This notebook follows a nanobody (VHH) against a helix-turn-helix domain-containing protein from Nocardiopsaceae, possibly one domain of a longer chain; such domains commonly bind DNA. Everything here is computed, not measured: both the structures and the judgments of binding come from a model's scoring of the interface. Residues are numbered sequentially along each chain as shown, not by an antibody scheme.

Target sequence: MTCAPLTRQELEKLPPVLDPPTAGRLLGIGRTTTYSLLAAGAFPAPAFRAGKRWRIPTAGVCHLLGIAYPPPPARETSESHEEEADDTHQ

Starting nanobody: QVQLQESGGGSVQAGGSLRLSCVASGSIGFIIAMDWYRQAPGKQRELVAGIRGGGLILYGDFVKGRFTISRDNAKNTVYLQMDSLKPEDTAVYYCAALALDKNGGVGEYWGHGTQVTVSS

This is the structural model for those sequences.
């Protein structure tokens, strides 16, 4: 166990740019492994450095995982589905 | 390389239940997504359920609480418990995975599919 599972509420509040520990949590990989993959250019979603900090676009990670981003309004999801991109497909 | 093997398909009457299993083997590293898709004749493949490495679970709209996805990380296995089955659930069910292998490679993998037939 490398990190706590994300809750639905946390998913709905994701900022547009992630730090490595948060991106790792979405993938289920630990902080050390996440930084190693970034340093090796092997991280599975778009990532780039801005100075000394890694910046990982949330949309890229969500696209990789088939998760709608920005998320649909919470009211709609409470009525019909807990669904990925094809459910919000418009 | 990662290989996926589905099992548990078969024929049941409407209202019945089935449990599908998908076992991942090979040089896996980390599984970052595992999904069940289904495809009925003449229709496009559609997501049934998925589980992400971080624990997030996704379901297709048609599931409406009838199916439950779960995993056993020790066995690299994902399960789909299908209850209250309807004839419209008849399809080939495919397991799919997105995995980071031990050498840093990222791949998308698909099983061969297992037939589920629900009769009225």
């Amino acid at each position: 166990m490398t990190c706590a599972p994300l809750t639905r509420q946390e998913l709905e509040k994701l900022p547009p740019v992630l730090d490595p520990p948060t991106a790792g949590r979405l993938l289920g990989i630990g902080r050390t492994t996440t930084y190693s993959l970034l340093a090796a250019g092997a991280f599975p979603a778009p990532a780039f450095r801005a100075g000394k900090r890694w910046r990982i676009p949330t949309a890229g990670v969500c696209h990789l995982l088939g998760i709608a981003y920005p998320p649909p309004p919470a009211r709609e999801t409470s009525e019909s589905h807990e669904e990925e991109a094809d459910d919000t497909h418009q | 390389q990662v290989q996926l093997q589905e099992s548990g398909g078969g024929s049941v009457q409407a209202g019945g239940s089935l449990r599908l299993s998908c076992v991942a083997s090979g040089s896996i590293g980390f599984i970052i997504a595992m999904d069940w898709y289904r495809q009925a004749p003449g229709k496009q493949r559609e997501l049934v359920a998925g589980i992400r490495g971080g624990g997030l679970i996704l379901y297709g709209d048609f599931v409406k609480g009838r199916f439950t996805i779960s995993r056993d990380n020790a066995k690299n296995t994902v399960y789909l418990q299908m209850d209250s089955l309807k004839p419209e659930d008849t399809a080939v069910y495919y397991c799919a995975a997105l995995a980071l292998d031990k050498n840093g490679g990222v791949g998308e993998y698909w099983g061969h599919g297992t037939q589920v037939t629900v009769s009225s």

In the modelled complex, the three CDR loops of the binder sit on a largely greasy surface of target helices and loops. In CDR1, Phe30 packs against target Ile29 and Thr33, and Ile32 against target Leu27, Pro44 and Leu64. In CDR2, the Arg52 side chain hydrogen-bonds to the backbone of target Leu65 and packs against that residue, the backbone of Gly54 pairs with the backbone of target Leu26, and Leu56 rests on target Leu11 and Ile67. In CDR3, Leu98 meets target Leu64, Leu100 meets target Leu37, and Val106 meets target Pro44. This design is the current lead.

The mutant p.Tyr59Glu alters the end of CDR2, where Tyr59 only grazes target Glu82. It is predicted to bind about as tightly as the current lead, which stays in place. Glu59 makes no steady contact with the target, and the pose shifts. Probably little changes because the tyrosine's contact was so slight.

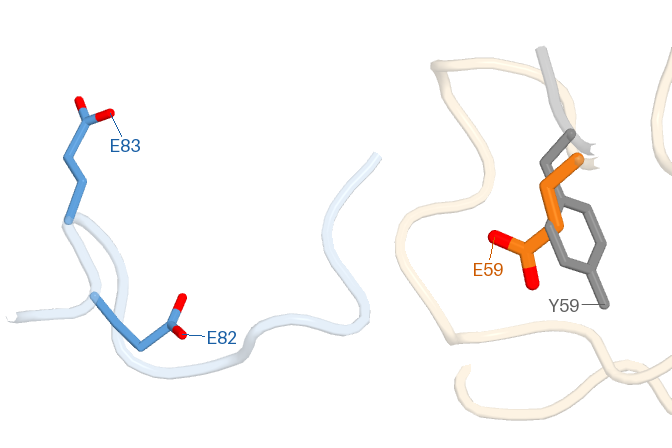
Close-up of p.Tyr59Glu, with the old side chain in gray, the new one in orange and target Glu82 and Glu83 in blue. The close-ups each come from a single predicted structure, whose polar contacts are dashed; the text counts only contacts that most of the models share.

The mutant p.Ile57Thr/p.Lys102Arg pairs a CDR2 change with a CDR3 change. In the current lead, Ile57 lightly brushes target Glu82, and Lys102 has no steady target contact. The pair is predicted to bind much more weakly, and the lead is kept. The model finds no pose it can trust, so no new contacts can be read. Thr57 is smaller and more polar than isoleucine, which may matter, but the two changes cannot be separated here.

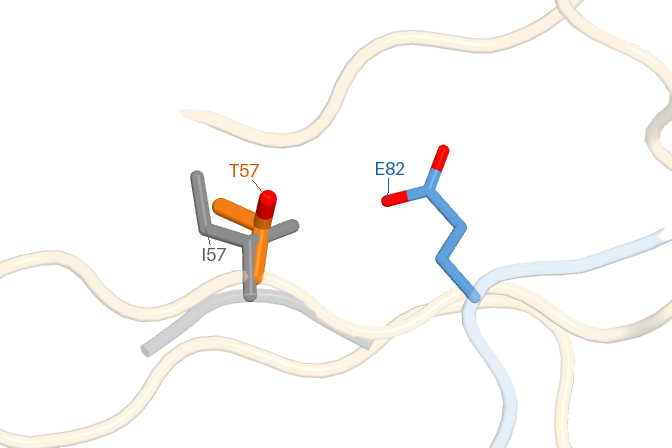
Close-up of p.Ile57Thr, the variant laid onto the earlier design's pose, with target Glu82.

In p.Leu58Glu, a CDR2 leucine that just reaches target Gly66 becomes an acid. Predicted binding falls a long way, and the change is not carried forward. The placement of Glu58 is too uncertain to describe. A plausible reason is that a negative charge replaces a greasy side chain.

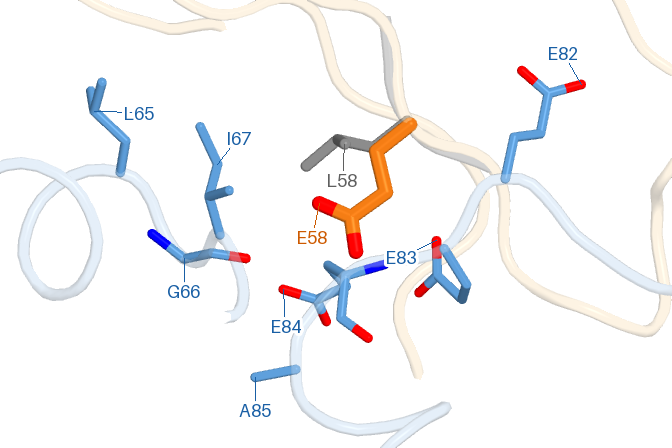
Close-up of p.Leu58Glu, the variant laid onto the earlier design's pose, with target Leu65, Gly66, Ile67, Glu82, Glu83, Glu84 and Ala85.

The mutant p.Ala33Lys works in CDR1, where Ala33 has no steady contact with the target. It is predicted to bind more tightly and becomes the current lead, so Lys33 is carried forward. Lys33 now packs against target Leu65. The pose shifts too: Phe30 gains target Leu37 and Pro44 but gives up Thr33, and Ile32 lets go of Leu27. The likely gain is reach, since lysine's long chain can cover a leucine that alanine is too short to meet.

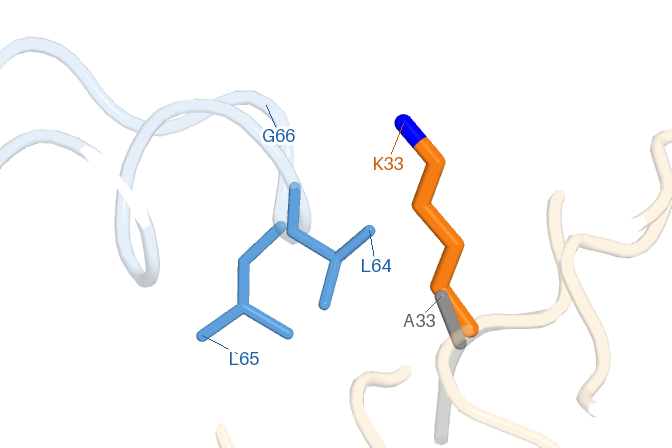
Close-up of p.Ala33Lys, with target Leu64, Leu65 and Gly66.

The mutant p.Gly53Leu puts a bulky side chain into CDR2, where Gly53 lies lightly against target Leu26, Leu27 and Gly28. It is predicted to bind far more weakly than the current lead, which stands. No reliable pose emerges for Leu53. Glycine has no side chain, so the added bulk may not fit so near the target.

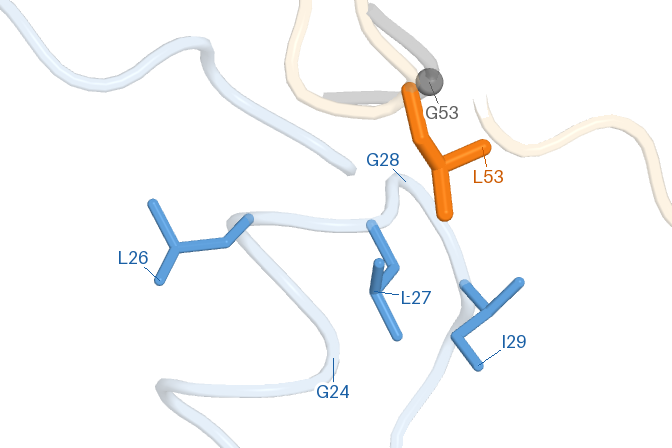
Close-up of p.Gly53Leu, the variant laid onto the earlier design's pose, with target Gly24, Leu26, Leu27, Gly28 and Ile29.

In p.Gly55Tyr, another CDR2 glycine, one that skims target Pro5, becomes a large aromatic residue. The model expects much weaker binding, and the change is dropped. Where Tyr55 would settle is unclear. Size is again the simplest suspect: an aromatic ring might suit a proline, but here it may need room that the loop lacks.

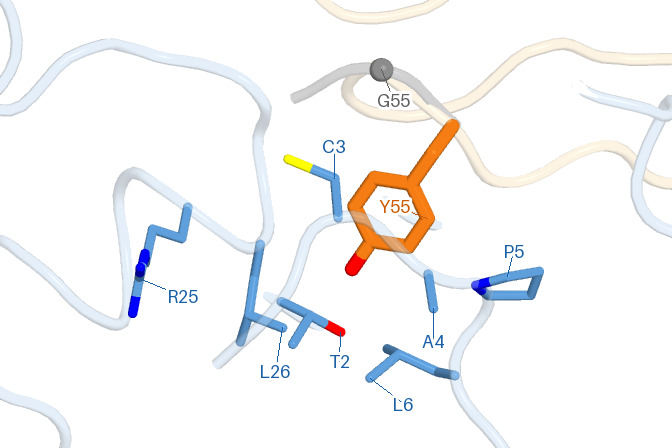
Close-up of p.Gly55Tyr, with target Thr2, Cys3, Ala4, Pro5, Leu6, Arg25 and Leu26.

The mutant p.Gly53Thr returns to the glycine that lightly touches target Leu26, Leu27 and Gly28, this time with a mid-sized, partly polar side chain. It too is predicted to bind much more weakly, and the current lead keeps Gly53. Thr53 has no dependable position in the model. Since threonine is smaller than leucine, even moderate bulk seems to be too much.

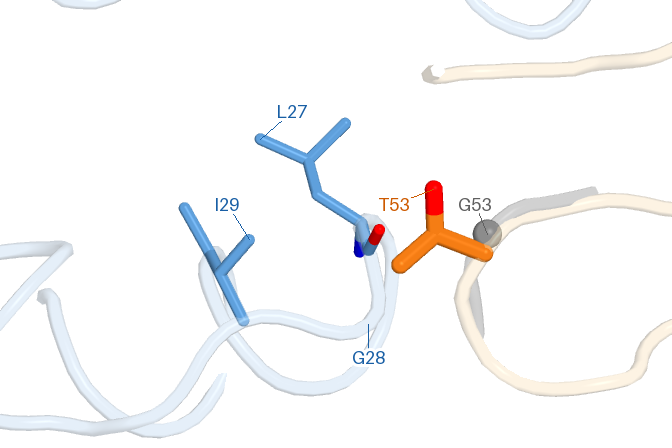
Close-up of p.Gly53Thr, the variant laid onto the earlier design's pose, with target Leu27, Gly28 and Ile29.

The mutant p.Leu58Tyr changes the same CDR2 leucine as before, which in the current lead holds no steady target contact. Predicted binding drops steeply, so Leu58 remains. The model offers no trustworthy pose, and the lead's contacts do not explain the loss. Tyrosine is both larger and more polar than leucine, and either difference might count.

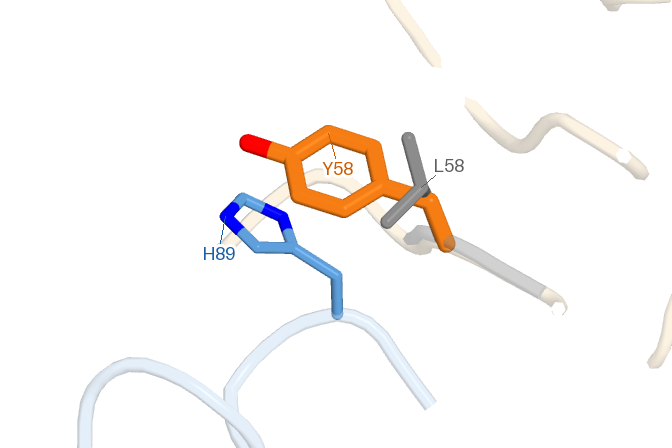
Close-up of p.Leu58Tyr, the variant laid onto the earlier design's pose, with target His89.

With p.Leu58Ser, that leucine, still without a steady partner on the target, becomes small and polar. This mutant is expected to bind far more weakly than the current lead and is set aside. Ser58 cannot be placed with confidence. The position may need leucine's greasy bulk for the loop itself, though that is only an inference.

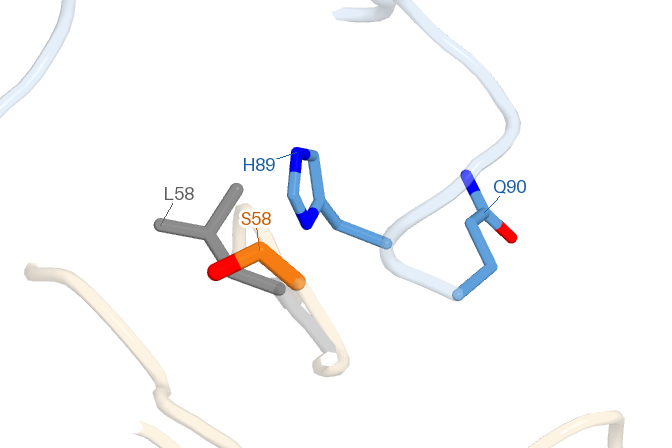
Close-up of p.Leu58Ser, the variant laid onto the earlier design's pose, with target His89 and Gln90.

The mutant p.Gly54Ala/p.Leu58Phe makes two changes in CDR2. Gly54 supplies the backbone hydrogen bond to the backbone of target Leu26, while Leu58 has no steady target contact. Together they are predicted to weaken binding greatly, and neither is carried forward. No firm pose shows whether the hydrogen bond survives. Both new side chains are larger than the old ones, but the pair does not reveal which does the harm.

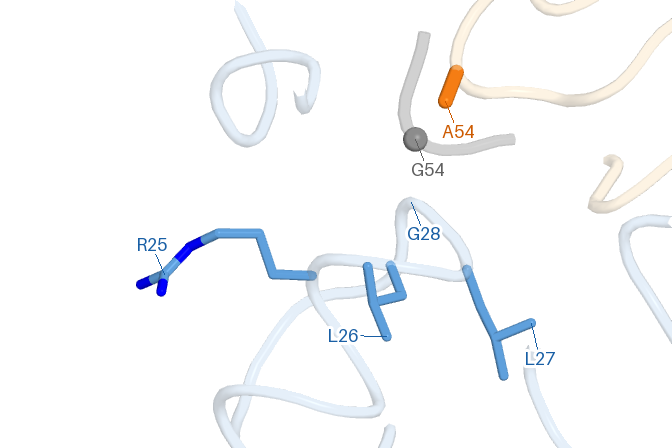
Close-up of p.Gly54Ala, with target Arg25, Leu26, Leu27 and Gly28.

The mutant p.Gly54Gln tests the backbone-pairing glycine by itself, giving it a long polar side chain in place of none. It is predicted to bind much more weakly, and the current lead is unchanged. The model cannot settle the pose, so the fate of the bond to target Leu26 is unknown. A side chain this long may keep the two backbones from coming close.

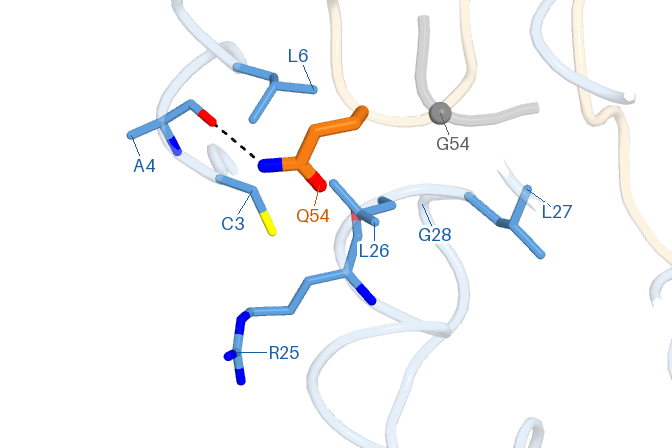
Close-up of p.Gly54Gln, with target Cys3, Ala4, Leu6, Arg25, Leu26, Leu27 and Gly28.

In p.Gly53Asp, the glycine beside target Leu26, Leu27 and Gly28 receives an acidic side chain. The prediction is again far weaker binding, and Gly53 stays. No confident placement of Asp53 is available. Aspartate brings both bulk and charge to a spot where the nearby leucines offer the charge no partner.

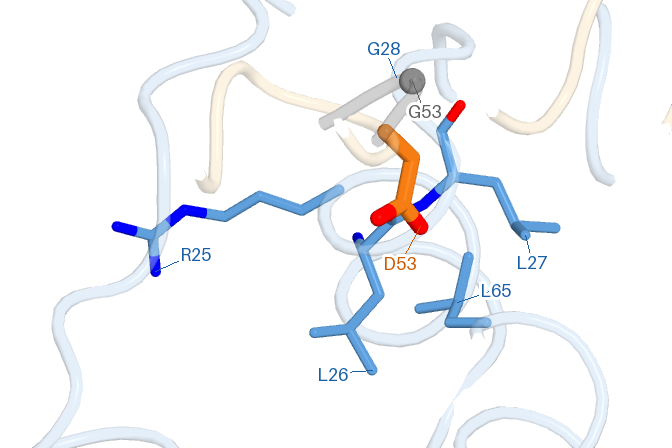
Close-up of p.Gly53Asp, the variant laid onto the earlier design's pose, with target Arg25, Leu26, Leu27, Gly28 and Leu65.

The mutant p.Lys33Ser replaces the CDR1 lysine that packs against target Leu65. It is predicted to bind far more weakly than the current lead, which retains Lys33. The pose is too unsure to give new contacts. Serine is short and polar, so it probably cannot cover Leu65 as the lysine chain does.

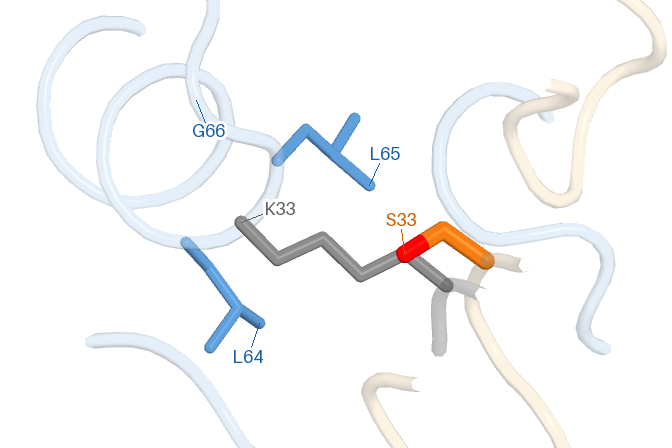
Close-up of p.Lys33Ser, with target Leu64, Leu65 and Gly66.

The mutant p.Gly54Lys places a long, positively charged side chain at the glycine whose backbone pairs with that of target Leu26. Much weaker binding is predicted, and the change is left out. Once more the model commits to no pose. Lysine and glutamine differ in charge but share length, which makes crowding the simpler explanation.

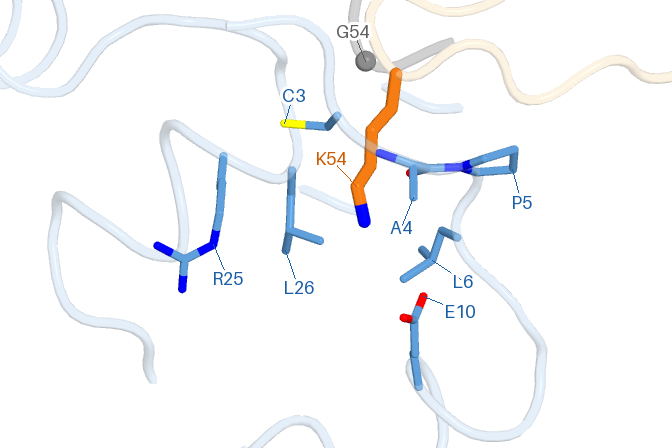
Close-up of p.Gly54Lys, with target Cys3, Ala4, Pro5, Leu6, Glu10, Arg25 and Leu26.

The mutant p.Ile32Leu/p.Gly104Tyr joins a CDR1 change to a CDR3 change. Ile32 packs against target Pro44 and Leu64, and Gly104 has no steady target contact. The pair is predicted to bind more tightly, and both changes enter the current lead. Leu32 now packs against target Leu27 and Pro44, and Tyr104 against target Leu37 and Ala42. As the pose shifts, Phe30 regains Thr33 while losing Leu37 and Pro44, and Leu100 picks up Pro44. Tyrosine's aromatic ring probably adds useful nonpolar surface, but the credit cannot be divided between the two.

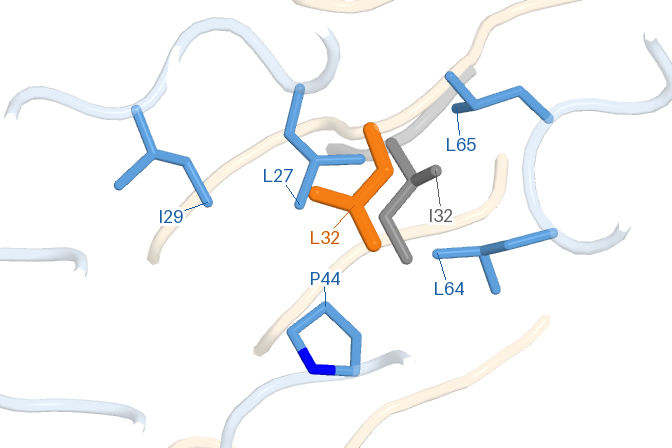
Close-up of p.Ile32Leu, with target Leu27, Ile29, Pro44, Leu64 and Leu65.

The mutant p.Gly55His gives the CDR2 glycine that skims target Pro5 a medium-sized aromatic side chain. It is predicted to bind much more weakly, so Gly55 remains in the current lead. Here a contact can be read: His55 does pack against Pro5, and the pose shifts. The new contact evidently does not pay for whatever is lost, perhaps because the side chain's bulk pushes the loop out of place.

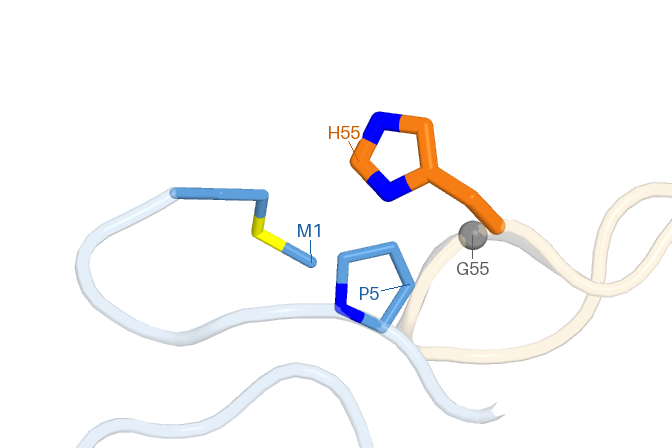
Close-up of p.Gly55His, with target Met1 and Pro5.

The mutant p.Asp101Leu swaps an acid in CDR3 for a greasy residue. Asp101 has no steady contact with the target. The mutant is predicted to bind more tightly and becomes the current lead, now carrying Lys33, Leu32, Tyr104 and Leu101. Yet Leu101 touches nothing steadily either, and Leu100 even loses its contact with target Pro44. The contacts do not explain this gain.

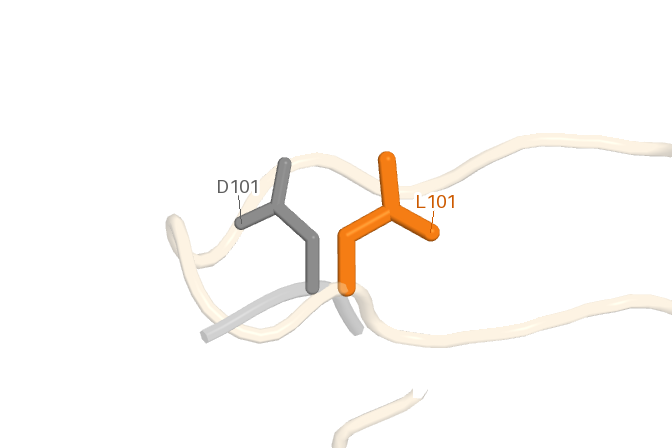
Close-up of p.Asp101Leu, where no target residue is close enough to be drawn.

The mutant p.Phe30Arg/p.Ala99Leu changes CDR1 and CDR3 together. Phe30 packs against target Ile29 and Thr33, and Ala99 has no steady target contact. The pair is predicted to bind more weakly, and the current lead is kept. The Arg30 side chain hydrogen-bonds to the backbone of target Gly28 and still packs against Ile29, but Thr33 is lost; Leu99 makes no steady contact. The pose shifts: Lys33 gains a side-chain hydrogen bond to the backbone of target Leu64, Tyr104 trades Ala42 for Ser36, and Leu32 loses Pro44. The new polar contacts may not make up for the lost nonpolar packing, though the two changes cannot be told apart.

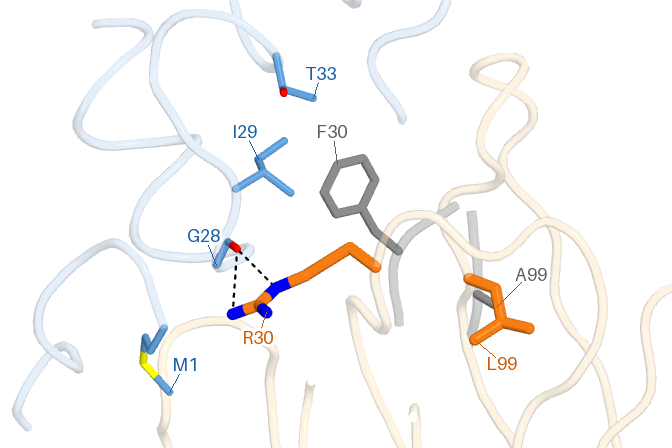
Close-up of p.Phe30Arg and p.Ala99Leu, with target Met1, Gly28, Ile29 and Thr33.

The mutant p.Gly29Leu adds a greasy side chain in CDR1, where Gly29 has no steady target contact. Predicted binding is essentially level with the current lead, which is not replaced. Leu29 just grazes target Leu37, probably too light a touch to matter.

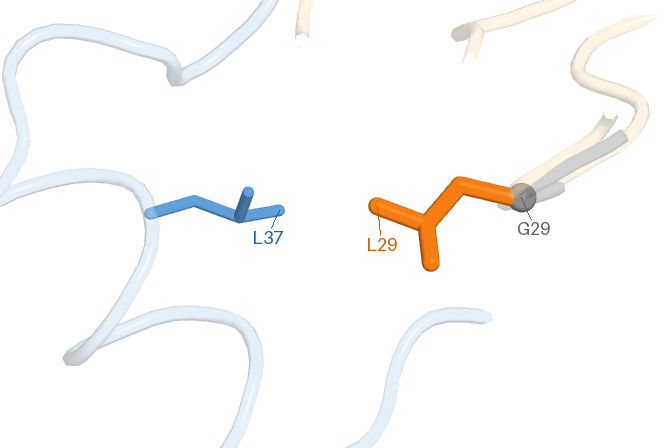
Close-up of p.Gly29Leu, with target Leu37.

The best design overall is therefore the one carrying p.Ala33Lys, p.Ile32Leu, p.Gly104Tyr and p.Asp101Leu. It is predicted to bind much more tightly than the starting nanobody, and the model is confident of its interface.

Final nanobody: QVQLQESGGGSVQAGGSLRLSCVASGSIGFILKMDWYRQAPGKQRELVAGIRGGGLILYGDFVKGRFTISRDNAKNTVYLQMDSLKPEDTAVYYCAALALLKNYGVGEYWGHGTQVTVSS

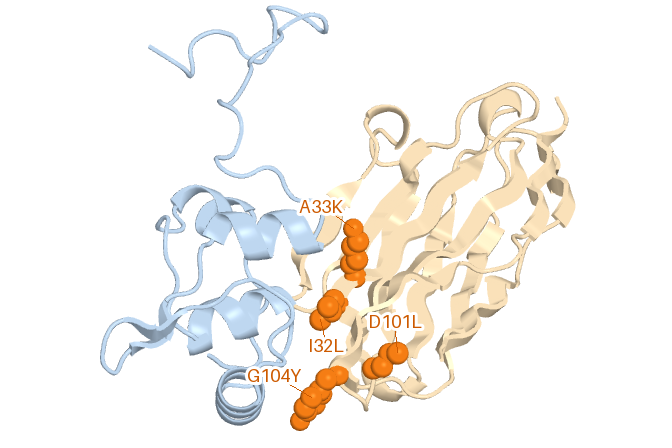
The whole final complex, with the target in pale blue, the binder in pale orange and the side chains that differ from the start as orange spheres.

What this target wants, as far as the predictions show, is a greasy binder surface held close by a slim CDR2 loop. Phe30, Leu32, Leu56, Leu98, Leu100, Tyr104 and Val106 carry the nonpolar packing, covering target residues such as Leu27, Ile29, Leu37, Pro44, Leu64 and Ile67. The predictions favor nonpolar or aromatic side chains at these positions, although Leu32 and Tyr104 were tested only together, and Phe30 was challenged only alongside a change at Ala99. Arg52 adds a side-chain hydrogen bond to the backbone of target Leu65, but was never varied.

Position 33 favors a long side chain that can lie along target Leu65: lysine is predicted to do better than alanine, and serine much worse than lysine. Glycine is favored at 53, 54 and 55. Every replacement tried there is predicted to cost a great deal, whether greasy, polar or charged, and at 55 even a new contact with target Pro5 does not help. The alanine result at 54 is less certain, because it came with a change at 58.

Leucine is also favored at 58, despite its lack of steady target contact; glutamate, tyrosine and serine all fare much worse there, while phenylalanine was tried only in a pair. Leucine is preferred to aspartate at 101, for reasons the contacts leave open. Positions 29 and 59 look tolerant of the single change tried at each. The main things to avoid are bulk on the CDR2 glycines, a short side chain at 33, and the assumption that one more contact always means tighter predicted binding.